# Mutating a minibinder against a Thermoprotei Sjogrens syndrome scleroderma autoantigen 1

A proline, set between two cysteines in a loop, marks this site on Sjogrens syndrome scleroderma autoantigen 1 from Thermoprotei. Around it lie a short strand and the target's N-terminal and C-terminal helices.

Target sequence: MKDETLVKKMAELLKSGATMLDKTCPVCNTPLFRLKNDDVVCPKCNSRVYIVSSEEEESRVFSSLAISNLEKTIATKINDLDNRLQRTSDLDELKLLTMILLGLLDALDKIRKLTK

Starting binder, 67 residues: MNYRALSDDELERLIRAMWREAVRRQERAARRAGRRRRKPEYAGPAPYYLDEDGMYLSQWPPPGALQ

All structures and binding effects described here came from prediction, and none from laboratory measurement.

At the start, the binder's helix laid Leu11, Ile15 and Trp19 against the target's N-terminal helix. Binder Tyr49 rested on that proline, target Pro26, while binder Met55 and Leu57 made backbone hydrogen bonds to target Val52 and Tyr50. A script chose the mutations, and each variant was built on the running best and compared with it.

## Y49N + D51K

Y49N + D51K left predicted affinity about unchanged, so the starting design remained the running best. Binder residue 49 gave up its packing and hydrogen bond at target Pro26 and, in a shifted pose, touched target Leu65. Binder Lys51 formed a salt bridge with target Glu58, where the aspartate had no steady partner. Gains and losses may have cancelled.

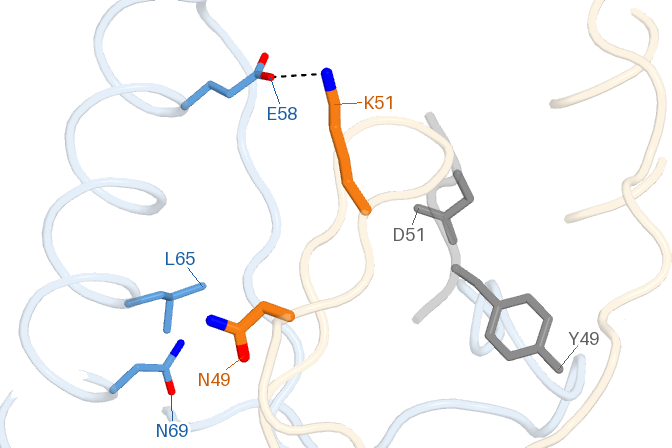
Y49N + D51K near target Glu58, Leu65 and Asn69, with old side chains gray, new ones orange and target residues blue. In every panel, a dashed line is a polar contact in that particular model; only those that persist from model to model count as bonds in the text.

## K39P + Y49I

K39P + Y49I came out ahead in the prediction and became the running best. The pose shifted, and binder Ile49, on the first strand, left target Pro26 to pack against target Val52, Glu58, Val61 and Phe62. A branched hydrocarbon plausibly suits that largely nonpolar patch. Binder residue 39 had no steady contact before or after, but the neighboring Pro40 reached target Pro26 and Val27, so either mutation could have contributed.

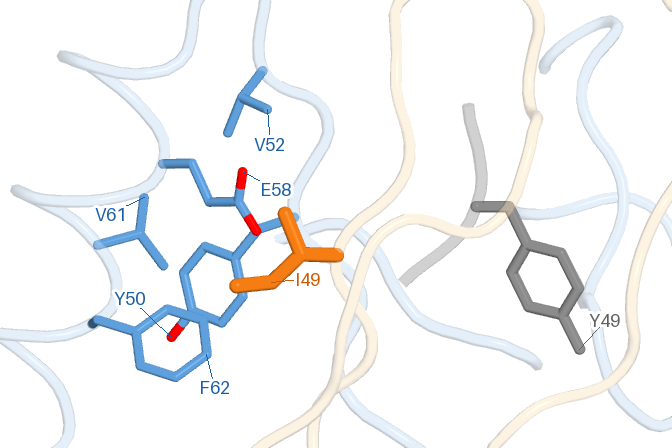
Y49I among target Tyr50, Val52, Glu58, Val61 and Phe62.

## Y3N + I49W

Y3N + I49W was predicted to bind far more weakly. The binder took a different pose, with Trp49 on target Pro26 and out of the patch that isoleucine had filled, perhaps because the indole was too bulky. Near the binder's N-terminus, Asn3 also lost the tyrosine's contact with target Leu14.

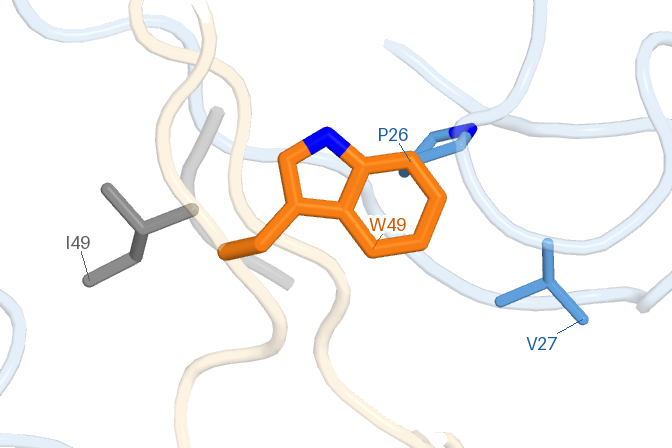
I49W beside target Pro26 and Val27.

## I15L + R37Q

With I15L + R37Q, predicted affinity held level. In the binder's helix, Leu15 kept target Met10, Ala11 and Leu14 but let go of Val7. In its long loop, Gln37 traded the arginine's hydrogen bonds to target Thr24 and Asn29 for packing on Pro26, suggesting those bonds were dispensable.

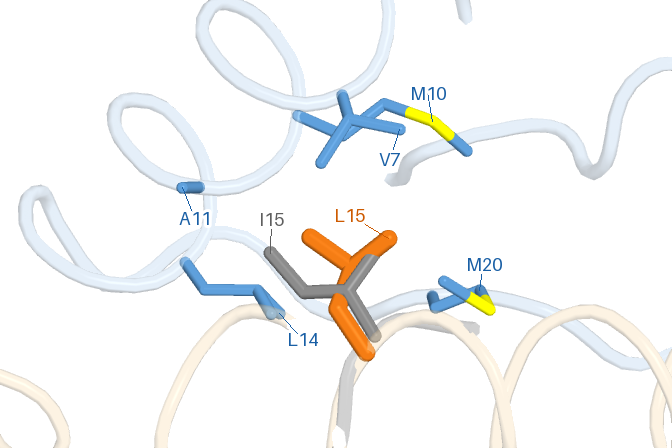
I15L against target Val7, Met10, Ala11, Leu14 and Met20.

## G54N + Q59E

G54N + Q59E came out behind in the prediction. Binder Gly54 and Gln59 had only grazed target Lys23 and Phe62, and neither replacement found a steady partner. The pose shifted, and the binder's helix lost a hydrogen bond to target Thr24. Direct contacts explain little here, though the loop between the binder's strands may need glycine's backbone freedom.

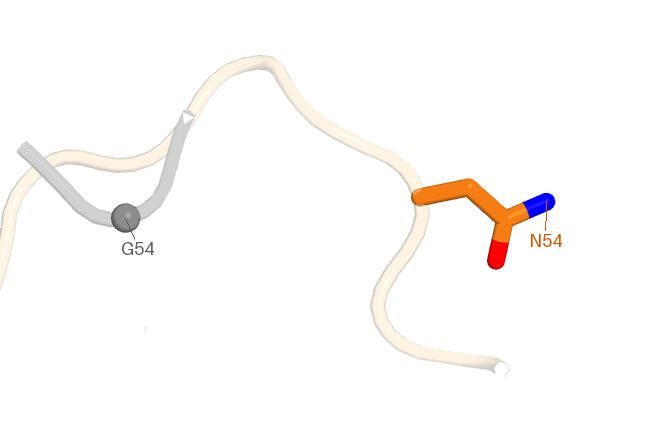
G54N, with no target residue close enough to be drawn.

## Y48L + W60V

The prediction did not separate Y48L + W60V from the running best. Binder Leu48 kept the backbone bonds to target Arg48 and Tyr50 and the packing on Pro26, exchanging Val27 and Ser47 for Val49. On the second strand, binder Val60 still covered target Phe62 and Leu65 but fell short of Ala66 and Asn69. Smaller hydrophobic residues apparently sufficed.

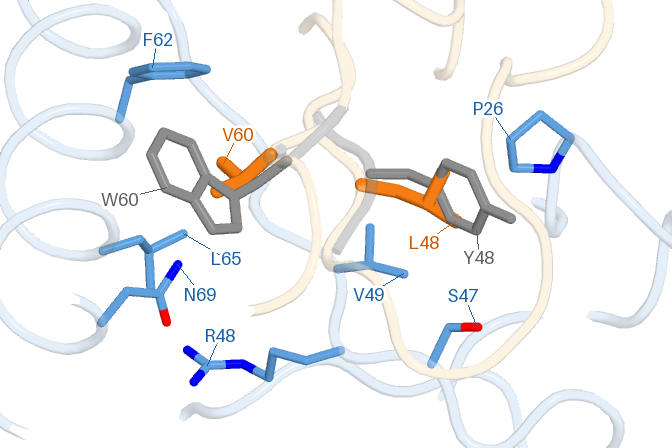
Y48L + W60V with target Pro26, Val49, Phe62, Leu65 and Asn69.

## R16N + L50F

Predicted affinity was lower for R16N + L50F. Binder Phe50 retained the leucine's backbone bonds to target Tyr50 and Val52 and its packing on Pro26 and Val49, adding Leu32 and Ile51. Binder Asn16 barely reached target Val7, where the arginine had packed. The ring may have crowded its pocket, or asparagine, a poor helix former, may have been the cost.

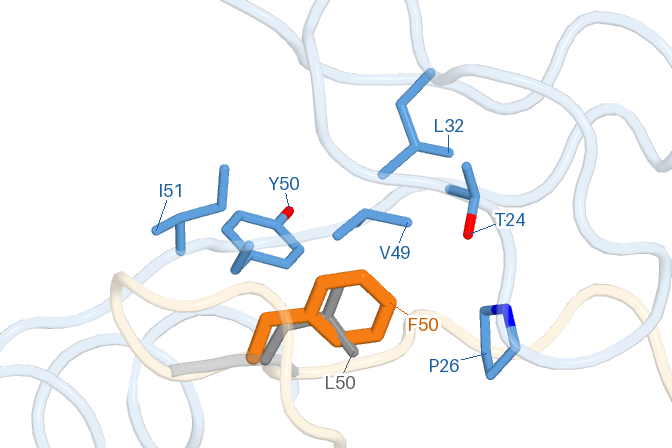
L50F among target Pro26, Leu32, Val49 and Ile51.

## V23I + Y48F

V23I + Y48F made no real difference to predicted binding. Binder Phe48 reproduced the tyrosine's packing on target Pro26, Val27 and Ser47 along with its backbone bonds, so the hydroxyl seemed unnecessary. Binder Ile23, like the valine, only brushed target Thr24 and Asn29.

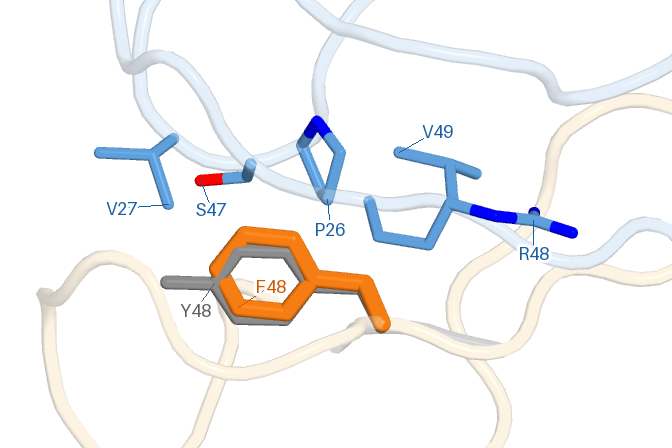
Y48F next to target Pro26, Val27 and Ser47.

## P47H + W60Y

P47H + W60Y was predicted to bind more tightly, and both mutations were carried into the new running best. Binder His47 packed on target Arg48, Tyr50 and Leu65, as the proline had. Binder Tyr60 kept the tryptophan's contacts with target Phe62, Leu65, Ala66 and Asn69 and added a hydrogen bond to Asn69. The binder's long loop also rearranged, bringing Arg38 to the backbone of target Val27 and Pro39 onto Pro26. Neither mutation could be credited alone.

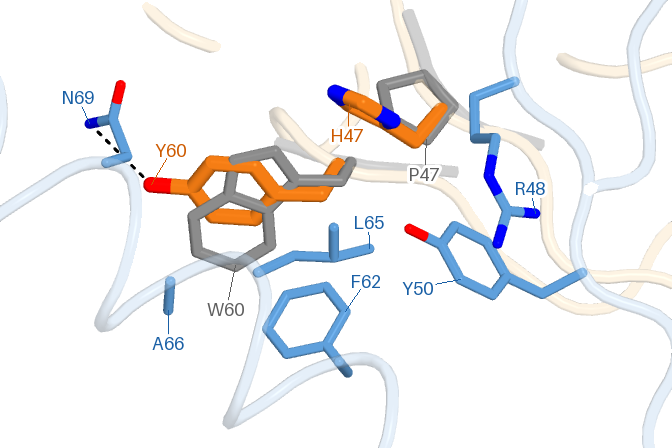
P47H + W60Y with target Arg48, Tyr50, Phe62, Leu65 and Asn69.

## G54W + P62M

G54W + P62M fell far behind in the prediction. Binder Trp54 found no steady contact, and binder Met62 left the proline's place on target Phe62 for Val41 and Arg48. The pose shifted and the binder's helix shed contacts. Both replacements of Gly54 had now fared poorly, consistent with a backbone role, although each came with a second mutation.

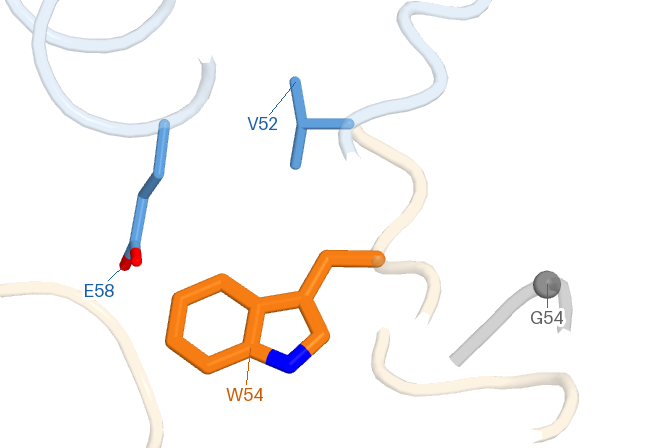
G54W near target Val52 and Glu58.

## R4L + D51T

Predicted affinity was far lower with R4L + D51T. Binder Leu4 still packed on target Lys15 but could not make the arginine's hydrogen bond to its backbone, near the end of the target's helix. Binder residue 51 stayed marginal, and contacts with target Val7, Leu14 and Thr24 disappeared elsewhere. The lost Lys15 bond may have mattered, but the local changes hardly explain so large a drop.

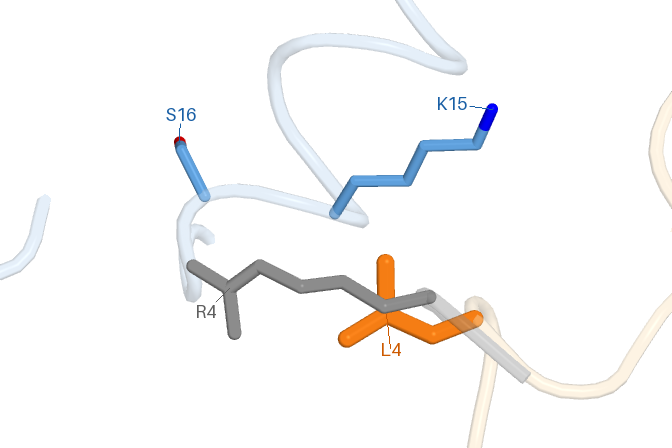
R4L beside target Lys15 and Ser16.

## R25K + R38S

R25K + R38S came out about even in the prediction. Binder Lys25 lay against target Asp22 as the arginine had, preserving the charge. Binder Ser38 lost the hydrogen bond to the backbone of target Val27, which apparently contributed little.

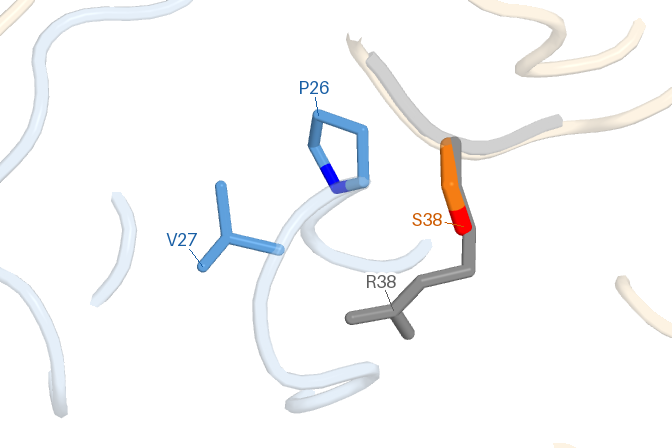
R38S near target Pro26 and Val27.

## R37K + L50I

R37K + L50I was predicted to bind about as tightly as the running best. Binder Ile50 preserved the strand pairing and the packing on target Pro26 and Val49, and also reached Lys23 and Ile51. The pocket seemed to accept either aliphatic isomer. Binder residue 37 had no steady contact as arginine or lysine.

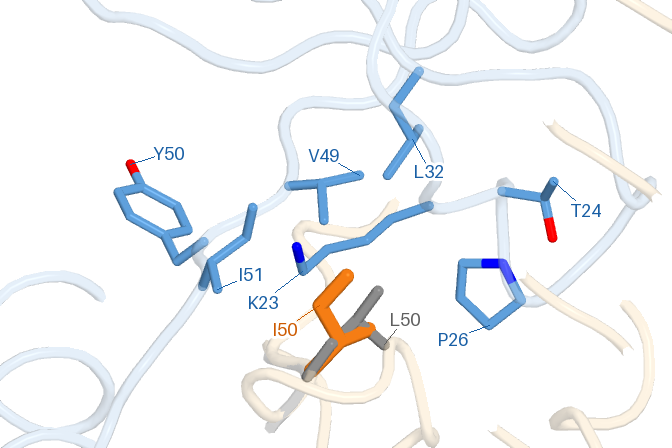
L50I among target Lys23, Pro26, Val49 and Ile51.

## R25F + Q59R

Predicted affinity scarcely moved with R25F + Q59R. Binder Phe25 packed on target Asp22 just as the arginine had, implying that a positive charge was not needed there. Binder Arg59, like the glutamine, only skimmed target Phe62.

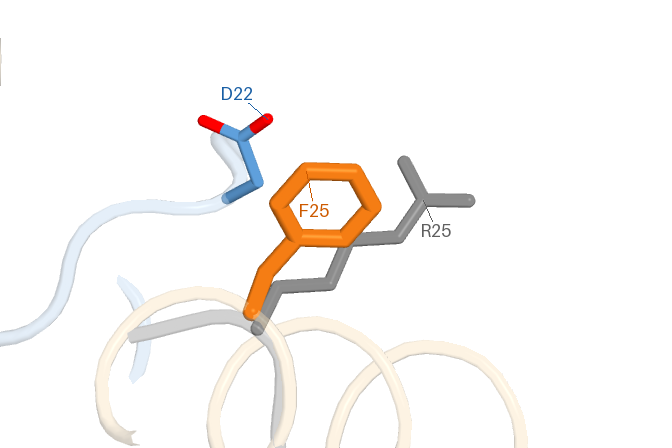
R25F against target Asp22.

## R16L + R25K

R16L + R25K also left the prediction much the same. Binder Lys25 again stayed on target Asp22, while binder Leu16 drew back from target Val7. Losing that contact alone was therefore unlikely to explain the earlier result with R16N + L50F.

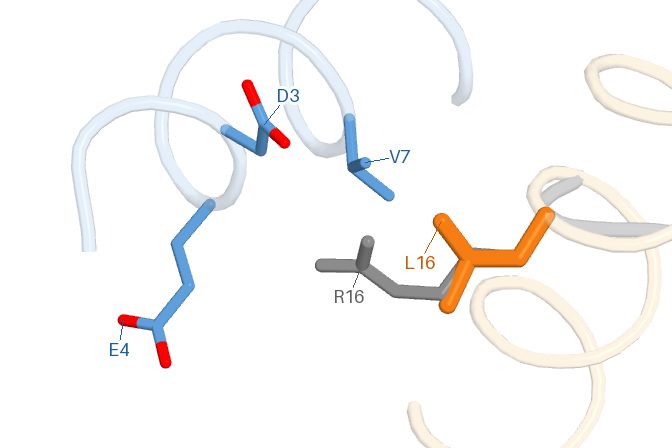
R16L near target Asp3, Glu4 and Val7.

## R38F + Y48R

For R38F + Y48R, much weaker binding was predicted. Binder Arg48 hydrogen-bonded to target Ser47 but lost the packing on Pro26 and Val27 and the backbone bond to the target's own Arg48. Binder Phe38 lost the bond to target Val27, but so had serine without penalty. Suspicion thus fell on placing a charge at binder position 48, where leucine and phenylalanine had been tolerated.

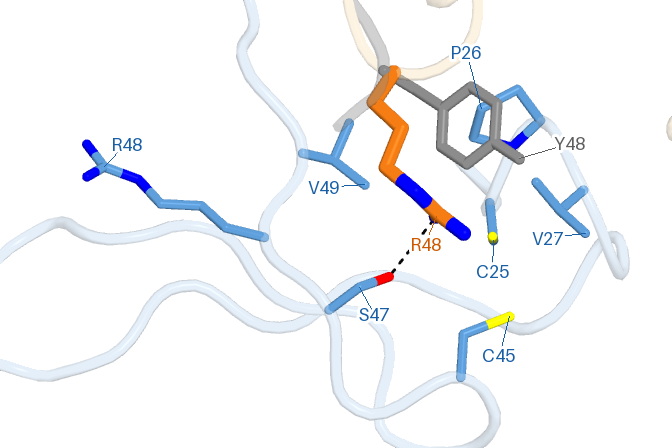
Y48R with target Pro26, Val27, Ser47 and Arg48.

## I15V + Y60F

I15V + Y60F finished level in the prediction. Binder Val15 kept target Val7, Met10 and Ala11 but no longer reached Leu14. Binder Phe60 retained the tyrosine's packing without its hydrogen bond to target Asn69, which argued against that bond as the main source of the gain from P47H + W60Y.

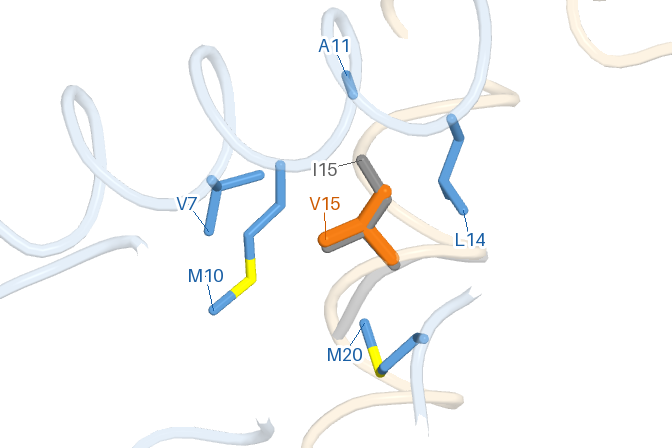
I15V against target Val7, Met10, Ala11 and Leu14.

## L50K + L57I

L50K + L57I came out far behind in the prediction. In a shifted pose, binder Lys50 lost both the packing on target Pro26 and Val49 and the backbone bonds to Tyr50 and Val52, while binder Ile57 left target Glu58. The cost of burying a charge in a nonpolar pocket was a likely cause, though the mutations were not separated.

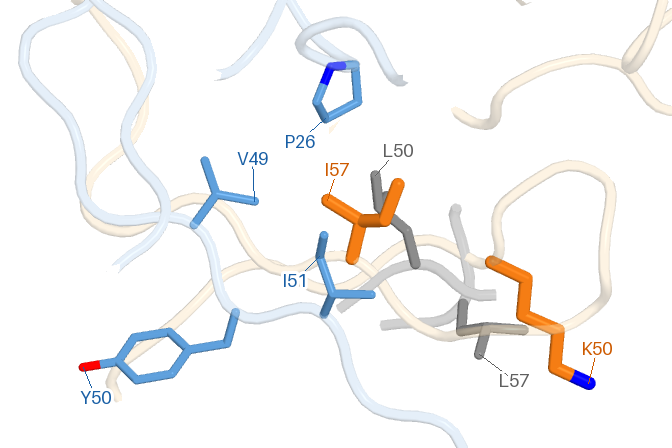
L50K + L57I near target Pro26, Val49, Tyr50 and Ile51.

## R37E + E52K

Despite reversing two charges, R37E + E52K left predicted affinity essentially unchanged. Binder residue 37 remained without a steady partner. Binder Lys52 kept the glutamate's backbone hydrogen bond to target Lys23 and exchanged packing on Ser53 for a backbone bond to Val52, interactions that need no particular charge.

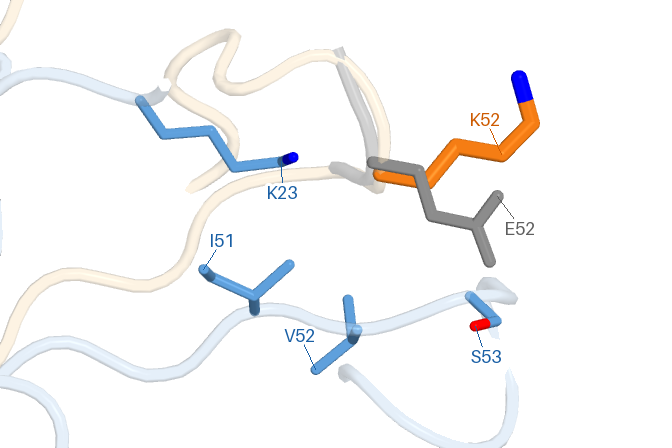
E52K beside target Lys23, Ile51, Val52 and Ser53.

## The final design

The best design overall carried K39P, P47H, Y49I and W60Y. It was predicted to bind far more tightly than the start, with a confidently modelled interface.

Final sequence: MNYRALSDDELERLIRAMWREAVRRQERAARRAGRRRRPPEYAGPAHYILDEDGMYLSQYPPPGALQ

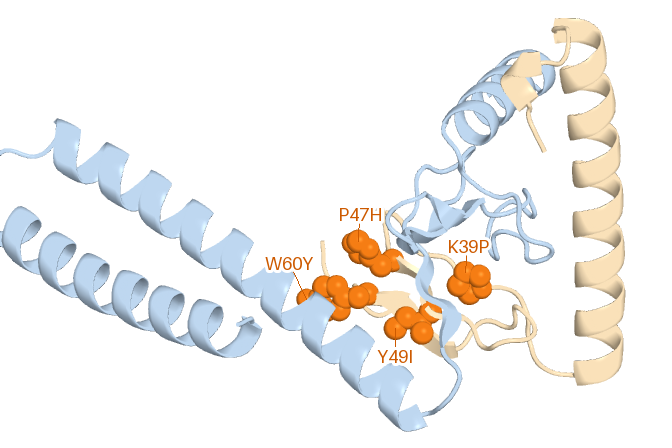
The final complex, with the target pale blue, the binder pale orange and the side chains that differ from the start as orange spheres.

## What this target wants from a binder

The predictions favored a binder strand paired with the target's backbone from Arg48 to Val52, carrying hydrophobic side chains on both faces. Toward target Pro26, binder position 48 took tyrosine, phenylalanine or leucine, and position 50 took leucine or isoleucine. On the other face, isoleucine at binder position 49 fitted against target Val52, Val61 and Phe62. The best design also placed His47 on target Tyr50 and Leu65, and Tyr60 on Phe62 and Leu65, where phenylalanine served about equally well.

Against the target's N-terminal helix, binder position 15 accepted isoleucine, leucine or valine, flanked by the untested Leu11 and Trp19. Binder positions 25, 37 and 52 were permissive about charge.

Because mutations came in pairs, the cautions are inferences. The predictions argued against a positive charge at binder position 48 or 50 and against large aromatics at 49 or 50, and they favored keeping binder Tyr3, Arg4, Gly54 and Pro62.